The target is a lipocalin-like domain-containing protein from Halomonadaceae.

Target sequence: MTTTNATQAITAEALSGHWTLARFVYRWPDGRELAPLGAARGQLIYLTASDDQPGRMAVQVVAAERPPLDPSDEASLVAHFRSGFAYGGRWSLENATVHHDVDIASLAFWQGARLSRAVTLENGRLRLSTDEPSPQLPEGGYTTVLEWRR

Starting nanobody, numbered sequentially along the chain: EVQLVESGGGLVQPGGSLRLSCAASGFTSSNNLMYWVRQAPGKGLEWVSEINLDTGETKYPQSVRGRFTISRDNAKNTLYLQMNSLRPEDTAVYYCAKIVEIDWSPLQGDLREVRGQGTLVTVSS

Here is the predicted structure of the unmutated complex.
């Protein structure tokens, strides 16, 4: 049984189970944050590996207040499409990095991708973040951070 | 398009106060956050206040907390920064700013910071 310390051990057992989304933000080096889905809702499920089979994961995230969906209005279809995502596949840990090997996704271009996240686990809070800032902005990028609770 | 024009800068003595204004228009972004950021001579940009235009919630870095106050008038077209207890290290060009999405992408949208031309604040004896 672990006593209080600064960080908890990151193991497959510690990550396994169901997690509820607490926060989804972009974070800049100067400390500013932006929530791309506002007050988002989501769940993350990690199932542990058995024998020689890798574990499985699934994640679903949506904006809590999704834009209305009007099938006859293309702008509403685009807005609604952009208000959530889901994917699943295999997962593994390598030190404090989790890898999601995607095989089923709401966004087809994620299928076959490996999405890797830096992991911290502290006081029952799981934080998954991109390992490095987005490379798309010359002045500096942002990292994507999702925080989960049980 | 977002258009931002800052004003109200000037020379002020240490310990003094100054109020900056930002005329803002063109809010078509999906987020409602606005900022004041500053750039001291020879340094990079530092954010100094944030306001959520929908909720009124504000945030400040430690360097200015308790001294600076961001606000918006009832017409919601002018953003203010009240700066009190000014120090020489507050000398900088001050900008109001907004982060806008250029291209959507899941998890890693292409984002840009839009700023006005800035207004100079000099804190000196």
């Amino acid at each position: 049984m672990t006593t209080t310390n600064a960080t908890q051990a990151i193991t497959a057992e510690a990550l396994s189970g169901h997690w509820t989304l607490a926060r989804f933000v972009y974070r800049w080096p100067d400390g500013r944050e932006l929530a791309p889905l506002g007050a988002a809702r989501g769940q993350l499920i990690y199932l542990t590996a058995s024998d020689d089979q890798p574990g499985r994961m699934a994640v679903q995230v949506v904006a809590a207040e999704r834009p209305p969906l009007d099938p006859s209005d293309e702008a509403s279809l685009v807005a609604h499409f952009r208000s959530g995502f889901a994917y699943g596949g295999r997962w593994s840990l390598e030190n404090a990095t989790v890898h999601h090997d995607v095989d089923i996704a709401s966004l087809a271009f994620w299928q076959g991708a490996r999405l890797s996240r830096a992991v911290t686990l502290e006081n029952g809070r799981l934080r998954l973040s991109t390992d490095e800032p987005s490379p798309q902005l010359p002045e500096g990028g942002y990292t994507t951070v999702l925080e989960w609770r049980r | 398009e977002v258009q931002l024009v800052e004003s109200g800068g000037g020379l002020v003595q240490p310990g003094g106060s100054l109020r900056l204004s930002c005329a803002a228009s063109g809010f078509t972004s999906s987020n409602n956050l606005m900022y004041w950021v500053r750039q001291a001579p020879g340094k990079g940009l530092e954010w100094v206040s944030e306001i959520n235009l929908d909720t009124g919630e504000t945030k400040y870095p430690q360097s200015v907390r308790g001294r600076f106050t961001i606000s918006r008038d009832n017409a919601k077209n002018t953003l203010y920064l009240q700066m009190n207890s000014l120090r020489p290290e507050d000398t900088a060009v001050y900008y109001c700013a907004k982060i806008v999405e250029i291209d959507w992408s899941p998890l890693q949208g292409d984002l840009r910071e839009v700023r006005g031309q800035g207004t100079l604040v000099t804190v000196s004896s």

All structures and binding outcomes described here are computed predictions, not measurements.

What does I99Y, in the binder's CDR3, do to the starting design? It is predicted to weaken binding greatly. I99 rests against target W28 and L34, whereas the tyrosine mutant cannot be placed with confidence. The larger ring probably does not fit there, and the start remains the incumbent.

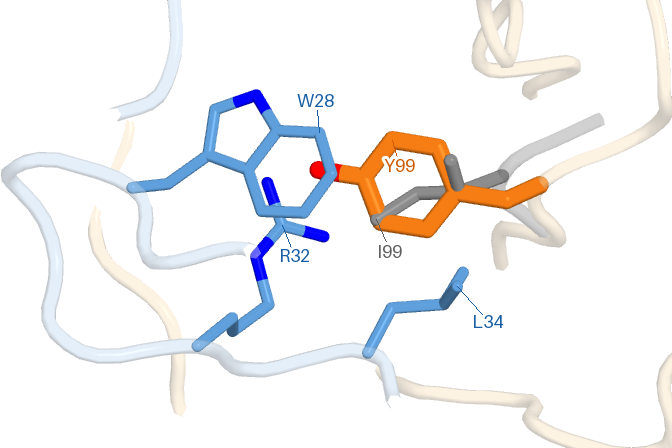
I99Y laid onto the earlier pose near target W28, R32 and L34, with the old side chain gray, the new one orange and target residues blue. Dashes in these pictures mark polar contacts in a single prediction; the description keeps to bonds found in a majority of the models.

How do G109P and L111P fare together in CDR3? The mutant ranks far lower. In the incumbent, the G109 backbone hydrogen-bonds to target Y26 and Y142, while L111 lies against target Y26, W28, L137 and Y142. With both prolines, no reliable pose emerges. Either could distort the loop, and this pair cannot say which.

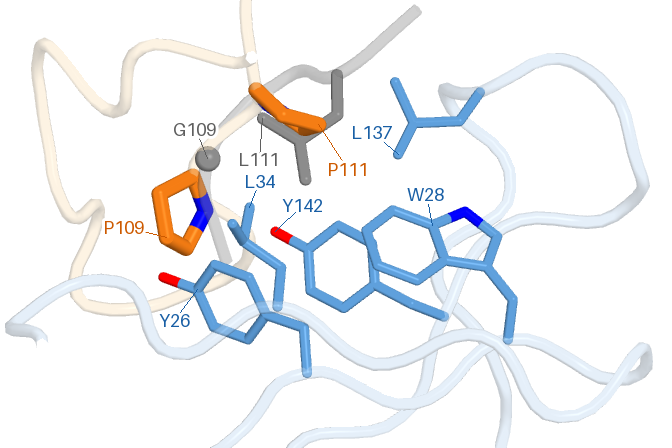
G109P and L111P beside target Y26, W28, L137 and Y142.

What about L33Q in CDR1 with D110R in CDR3? The pair is predicted to strengthen binding and becomes the incumbent. Q33 keeps leucine's contact with target L34, and position 110 only grazes the target before and after. Binder Y35 and E50 gain hydrogen bonds to the backbone of target E33, although binder P106 loses contact with target F109. The new bonds may explain the gain, but neither substitution can be credited alone.

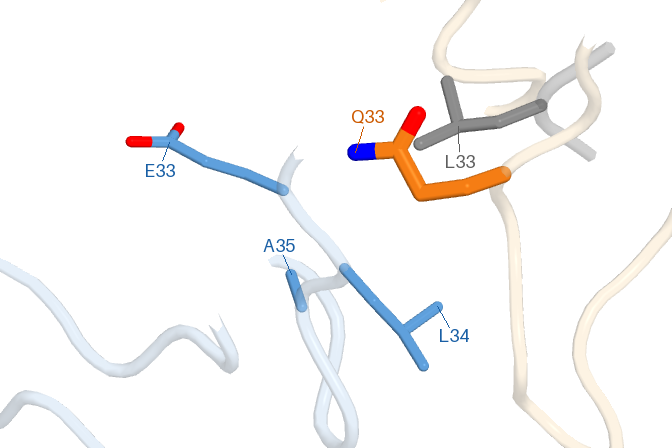
L33Q beside target E33, L34 and A35.

How does S105N in CDR3 compare? It is superior by the score and is carried forward. Serine only brushes target Y26 and F109, whereas asparagine sits against target F109 and W110 and hydrogen-bonds to W110. The backbone of binder P106 also gains a bond to target Y26, while binder L107 loses contact with target T144. The longer amide apparently reaches an aromatic patch that serine is too short to use.

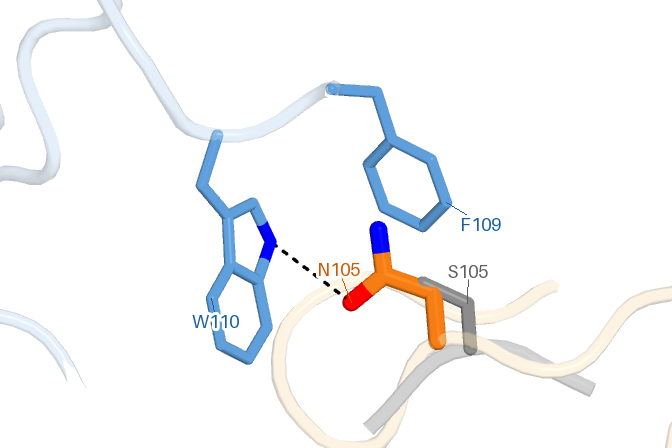
S105N beside target F109 and W110.

What happens with L111P alone? It is predicted to be severely damaging. Proline touches target Y26, W28 and Y142 just as leucine does, so the contacts do not explain the drop. Its ring may strain the backbone or fill this aromatic site less fully.

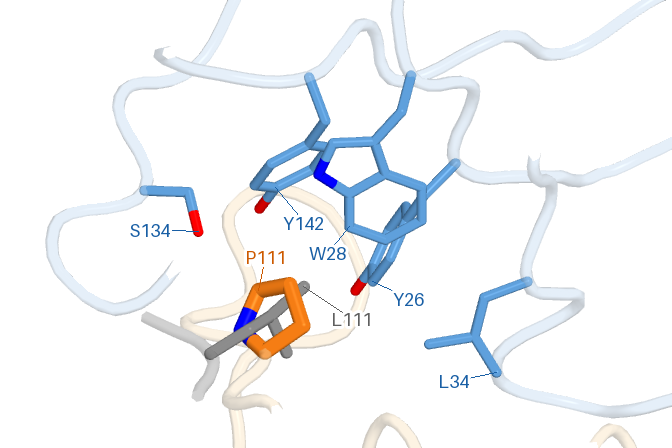
L111P among target Y26, W28 and Y142.

Where does a mutant with D54N in CDR2 and I99L rank? It falls far below the incumbent. Position 54 makes no lasting target contact in either form, and L99 keeps target W28 and L34 while adding L137. These contacts offer no clear cause. Isoleucine's branching near the backbone may matter, but so may the loss of charge at position 54.

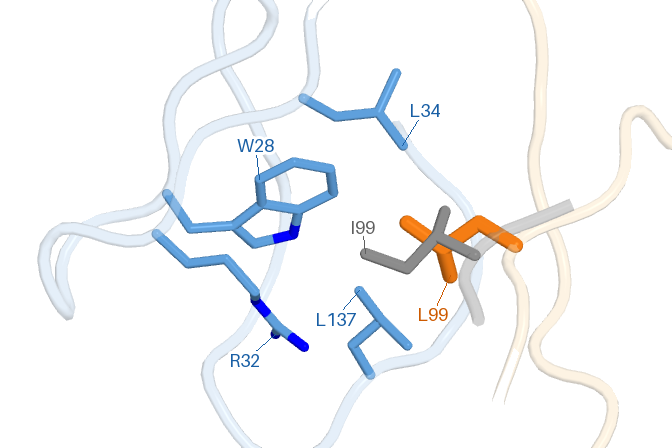
I99L near target W28, L34 and L137.

What follows from two methionines in CDR3, P106M and Q108M? Predicted binding weakens sharply. Binder P106 nestles against target F85, L107 and W110, with a backbone bond to target Y26, and binder Q108 touches target E132. The mutant has no dependable pose, perhaps because a flexible chain cannot hold the turn as proline does, though Q108M may contribute.

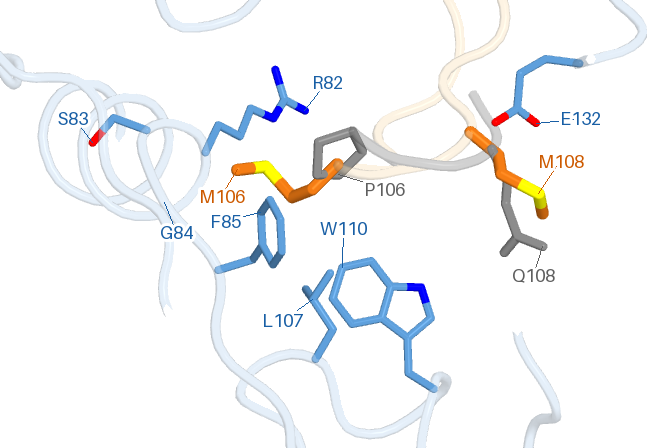
P106M and Q108M near target F85, L107, W110 and E132.

How do the CDR3 substitutions W104L and P106A fare? The mutant is far inferior by the score. W104 covers target F81, R82 and L107, close to the hydrophobic patch that binder P106 occupies. With both side chains smaller, the binder's placement becomes uncertain. Lost nonpolar surface is a plausible cause, though the two effects cannot be separated.

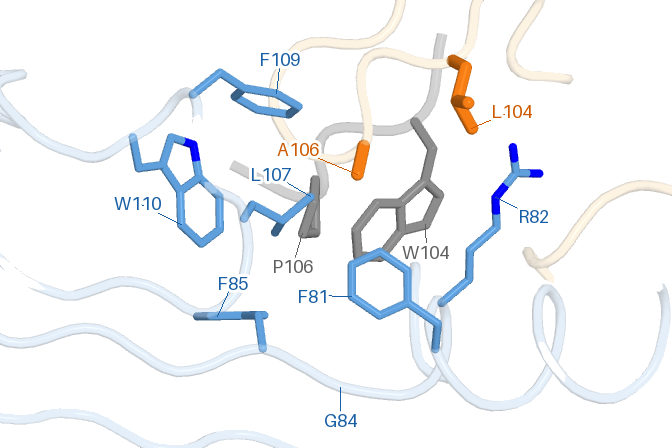
W104L and P106A laid onto the earlier pose near target F81, R82, F85 and W110.

What is the effect of N105S with L107P in CDR3? The pair is predicted to be highly damaging. It gives up the asparagine that bonds to target W110 and the leucine that lies against target F24, F85 and W110, and no convincing pose remains. Earlier designs dock with S105, so suspicion falls mainly on the proline, although it is not tested alone.

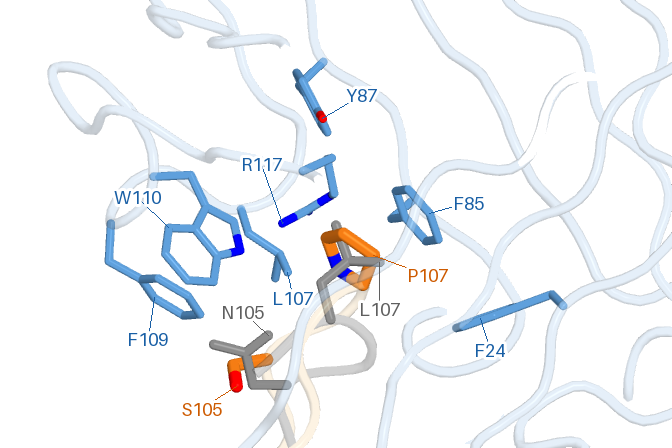
N105S and L107P near target F24, F85, F109 and W110.

How does Q33D in CDR1 perform alongside T55G in CDR2? This mutant ranks higher and takes over as the incumbent. D33 keeps the contact with target L34 and the bond to the A35 backbone, losing glutamine's bond to target E33. Position 55 has no stable contact either way. Nearby, binder S30 and D54 gain bonds to the backbone of target P36 and A39 respectively, and binder N31 meets P36. CDR1 and CDR2 seem to settle against this target loop, through either substitution or both.

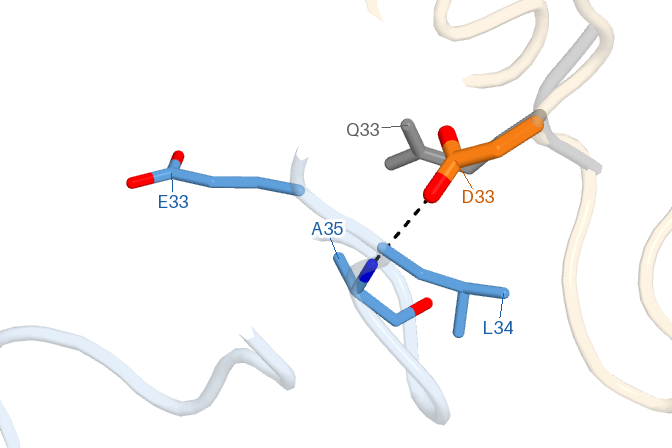
Q33D beside target E33, L34 and A35.

What if G55T is combined with G109P? The pair is predicted to be tolerated, ranking about level, and the incumbent stays. P109 keeps the backbone bond to target Y142 and adds packing against Y26 and Y142, while the recently gained contacts with target P36 and A39 disappear. Gains and losses may cancel. Proline can evidently fit at 109, which points to L111P as the main problem in the earlier double proline mutant.

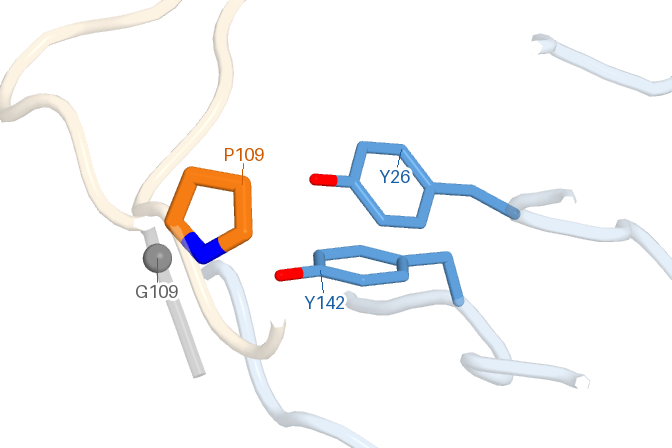
G109P beside target Y26 and Y142.

How does L111P behave in the present incumbent? Again it ranks far lower. Here L111 contacts target Y26, W28, L137 and Y142 and makes a backbone bond to target S134, while the mutant cannot be docked reliably. Proline could disrupt that bond, but it also fares badly where the bond is absent, so loop shape or poorer filling is the likelier common cause.

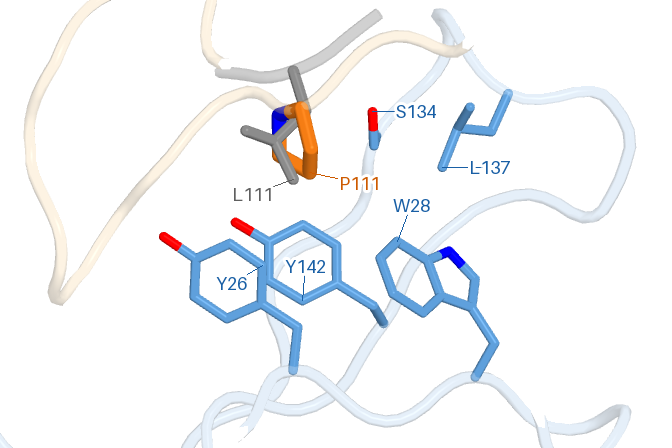
L111P among target Y26, W28, S134, L137 and Y142.

What comes of D54P in CDR2 with I102T in CDR3? Together they are predicted to weaken binding greatly. D54 bonds to the backbone of target A39 and I102 leans on target Q136, but neither replacement holds a steady contact. Losing both footholds probably outweighs a regained contact between binder W104 and target L107.

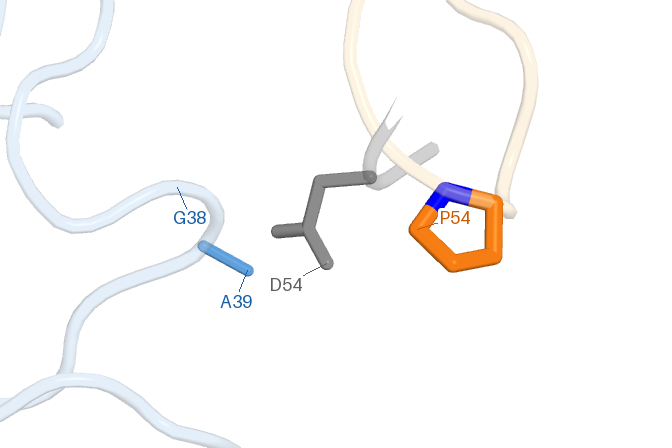
D54P near target G38 and A39.

Where do I99D and R110K, both in CDR3, leave the design? It is far inferior by the score. D99 forms a salt bridge with target R32 and keeps L34 but loses W28, while K110 reaches target Q136. The pose shifts, and binder S30 and N31 lose their hold on the stretch from target L34 to P36. A charge in a hydrophobic site may cost more than the salt bridge repays, though R110K could share the blame.

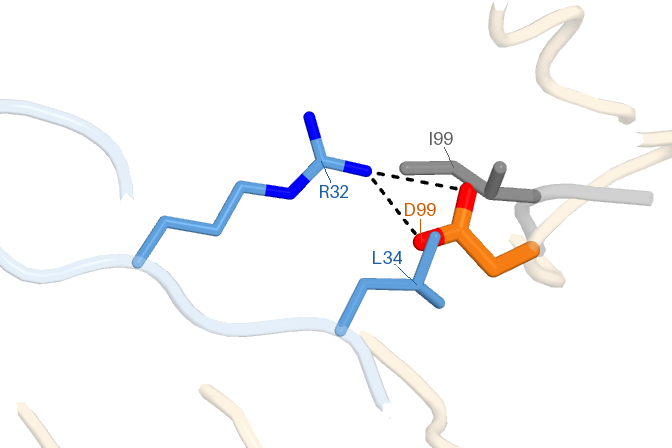
I99D near target R32 and L34, with the old binder laid onto the new pose.

How does I99W fare with P106M? The mutant ranks far lower. The incumbent has I99 against target W28 and L34 and P106 against target F24, F85 and W110, whereas the mutant yields no trustworthy pose. Crowding at 99 and a looser turn at 106 are both plausible.

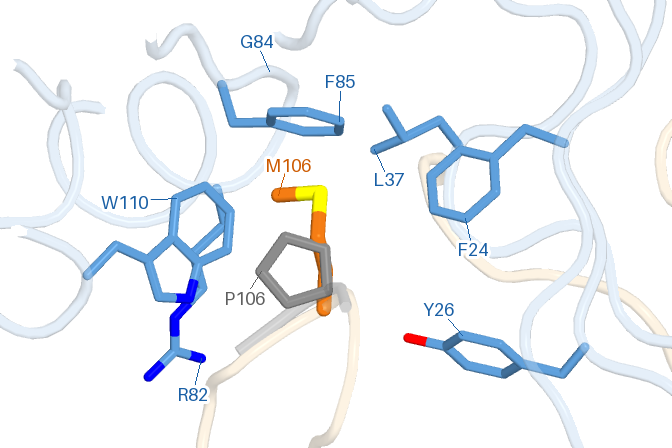
P106M near target F24, Y26, F85 and W110.

What does I102T do by itself? It is predicted to weaken binding, so the incumbent stands. The smaller, more polar threonine loses contact with target Q136, and binder D54 loses its bond to target A39 even though it is unchanged. Isoleucine's bulk may help seat the binder. The drop is milder than with D54P included, suggesting that the proline adds harm of its own.

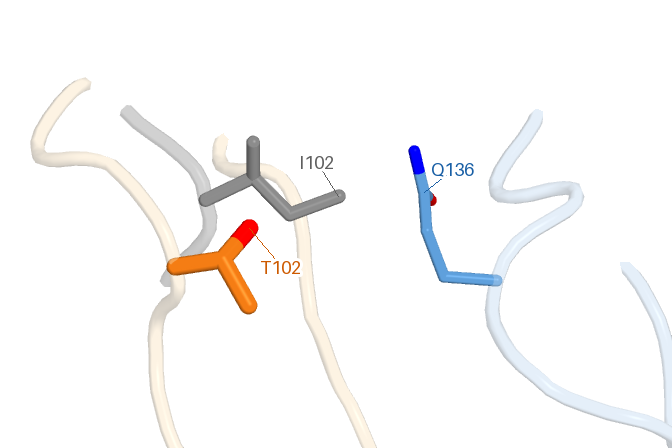
I102T beside target Q136.

The best design of the series is the incumbent established by Q33D and T55G. It differs from the start by L33D, T55G, S105N and D110R and ranks far higher, with an interface predicted at moderate confidence.

Final sequence: EVQLVESGGGLVQPGGSLRLSCAASGFTSSNNDMYWVRQAPGKGLEWVSEINLDGGETKYPQSVRGRFTISRDNAKNTLYLQMNSLRPEDTAVYYCAKIVEIDWNPLQGRLREVRGQGTLVTVSS

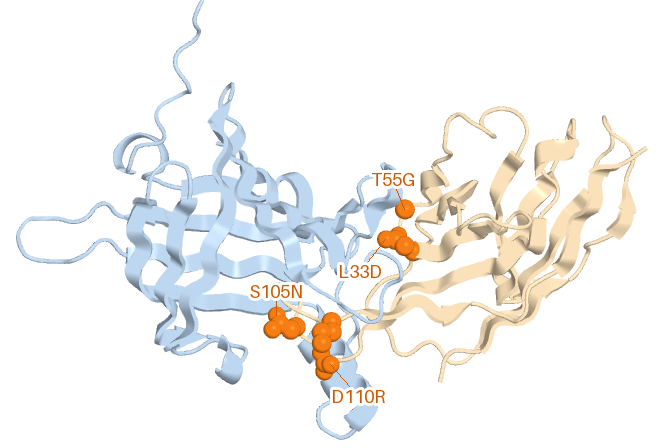
The final complex, with the target pale blue, the binder pale orange and side chains that differ from the start as orange spheres.

Against this target, the predictions favor a CDR3 that lays well-fitted hydrophobic side chains on aromatic surfaces. Binder I99 meets target W28 and L34, binder W104 covers target F81 and R82, binder P106 and L107 share target F24, F85 and W110, and binder L111 sits among target Y26, W28 and Y142. Single substitutions give the clearest evidence, favoring leucine over proline at 111, isoleucine over threonine at 102, and asparagine over serine at 105, where the amide bonds to target W110.

Around this core, the predictions favor polar side chains that bond to the target's backbone between E33 and A39, as binder S30, D33, Y35, E50 and D54 do. They disfavor proline at 111 and, on the evidence of paired substitutions only, proline at 54 or 107, a smaller side chain at 104, and every tested replacement of I99 or P106. Proline at 109 appears tolerated.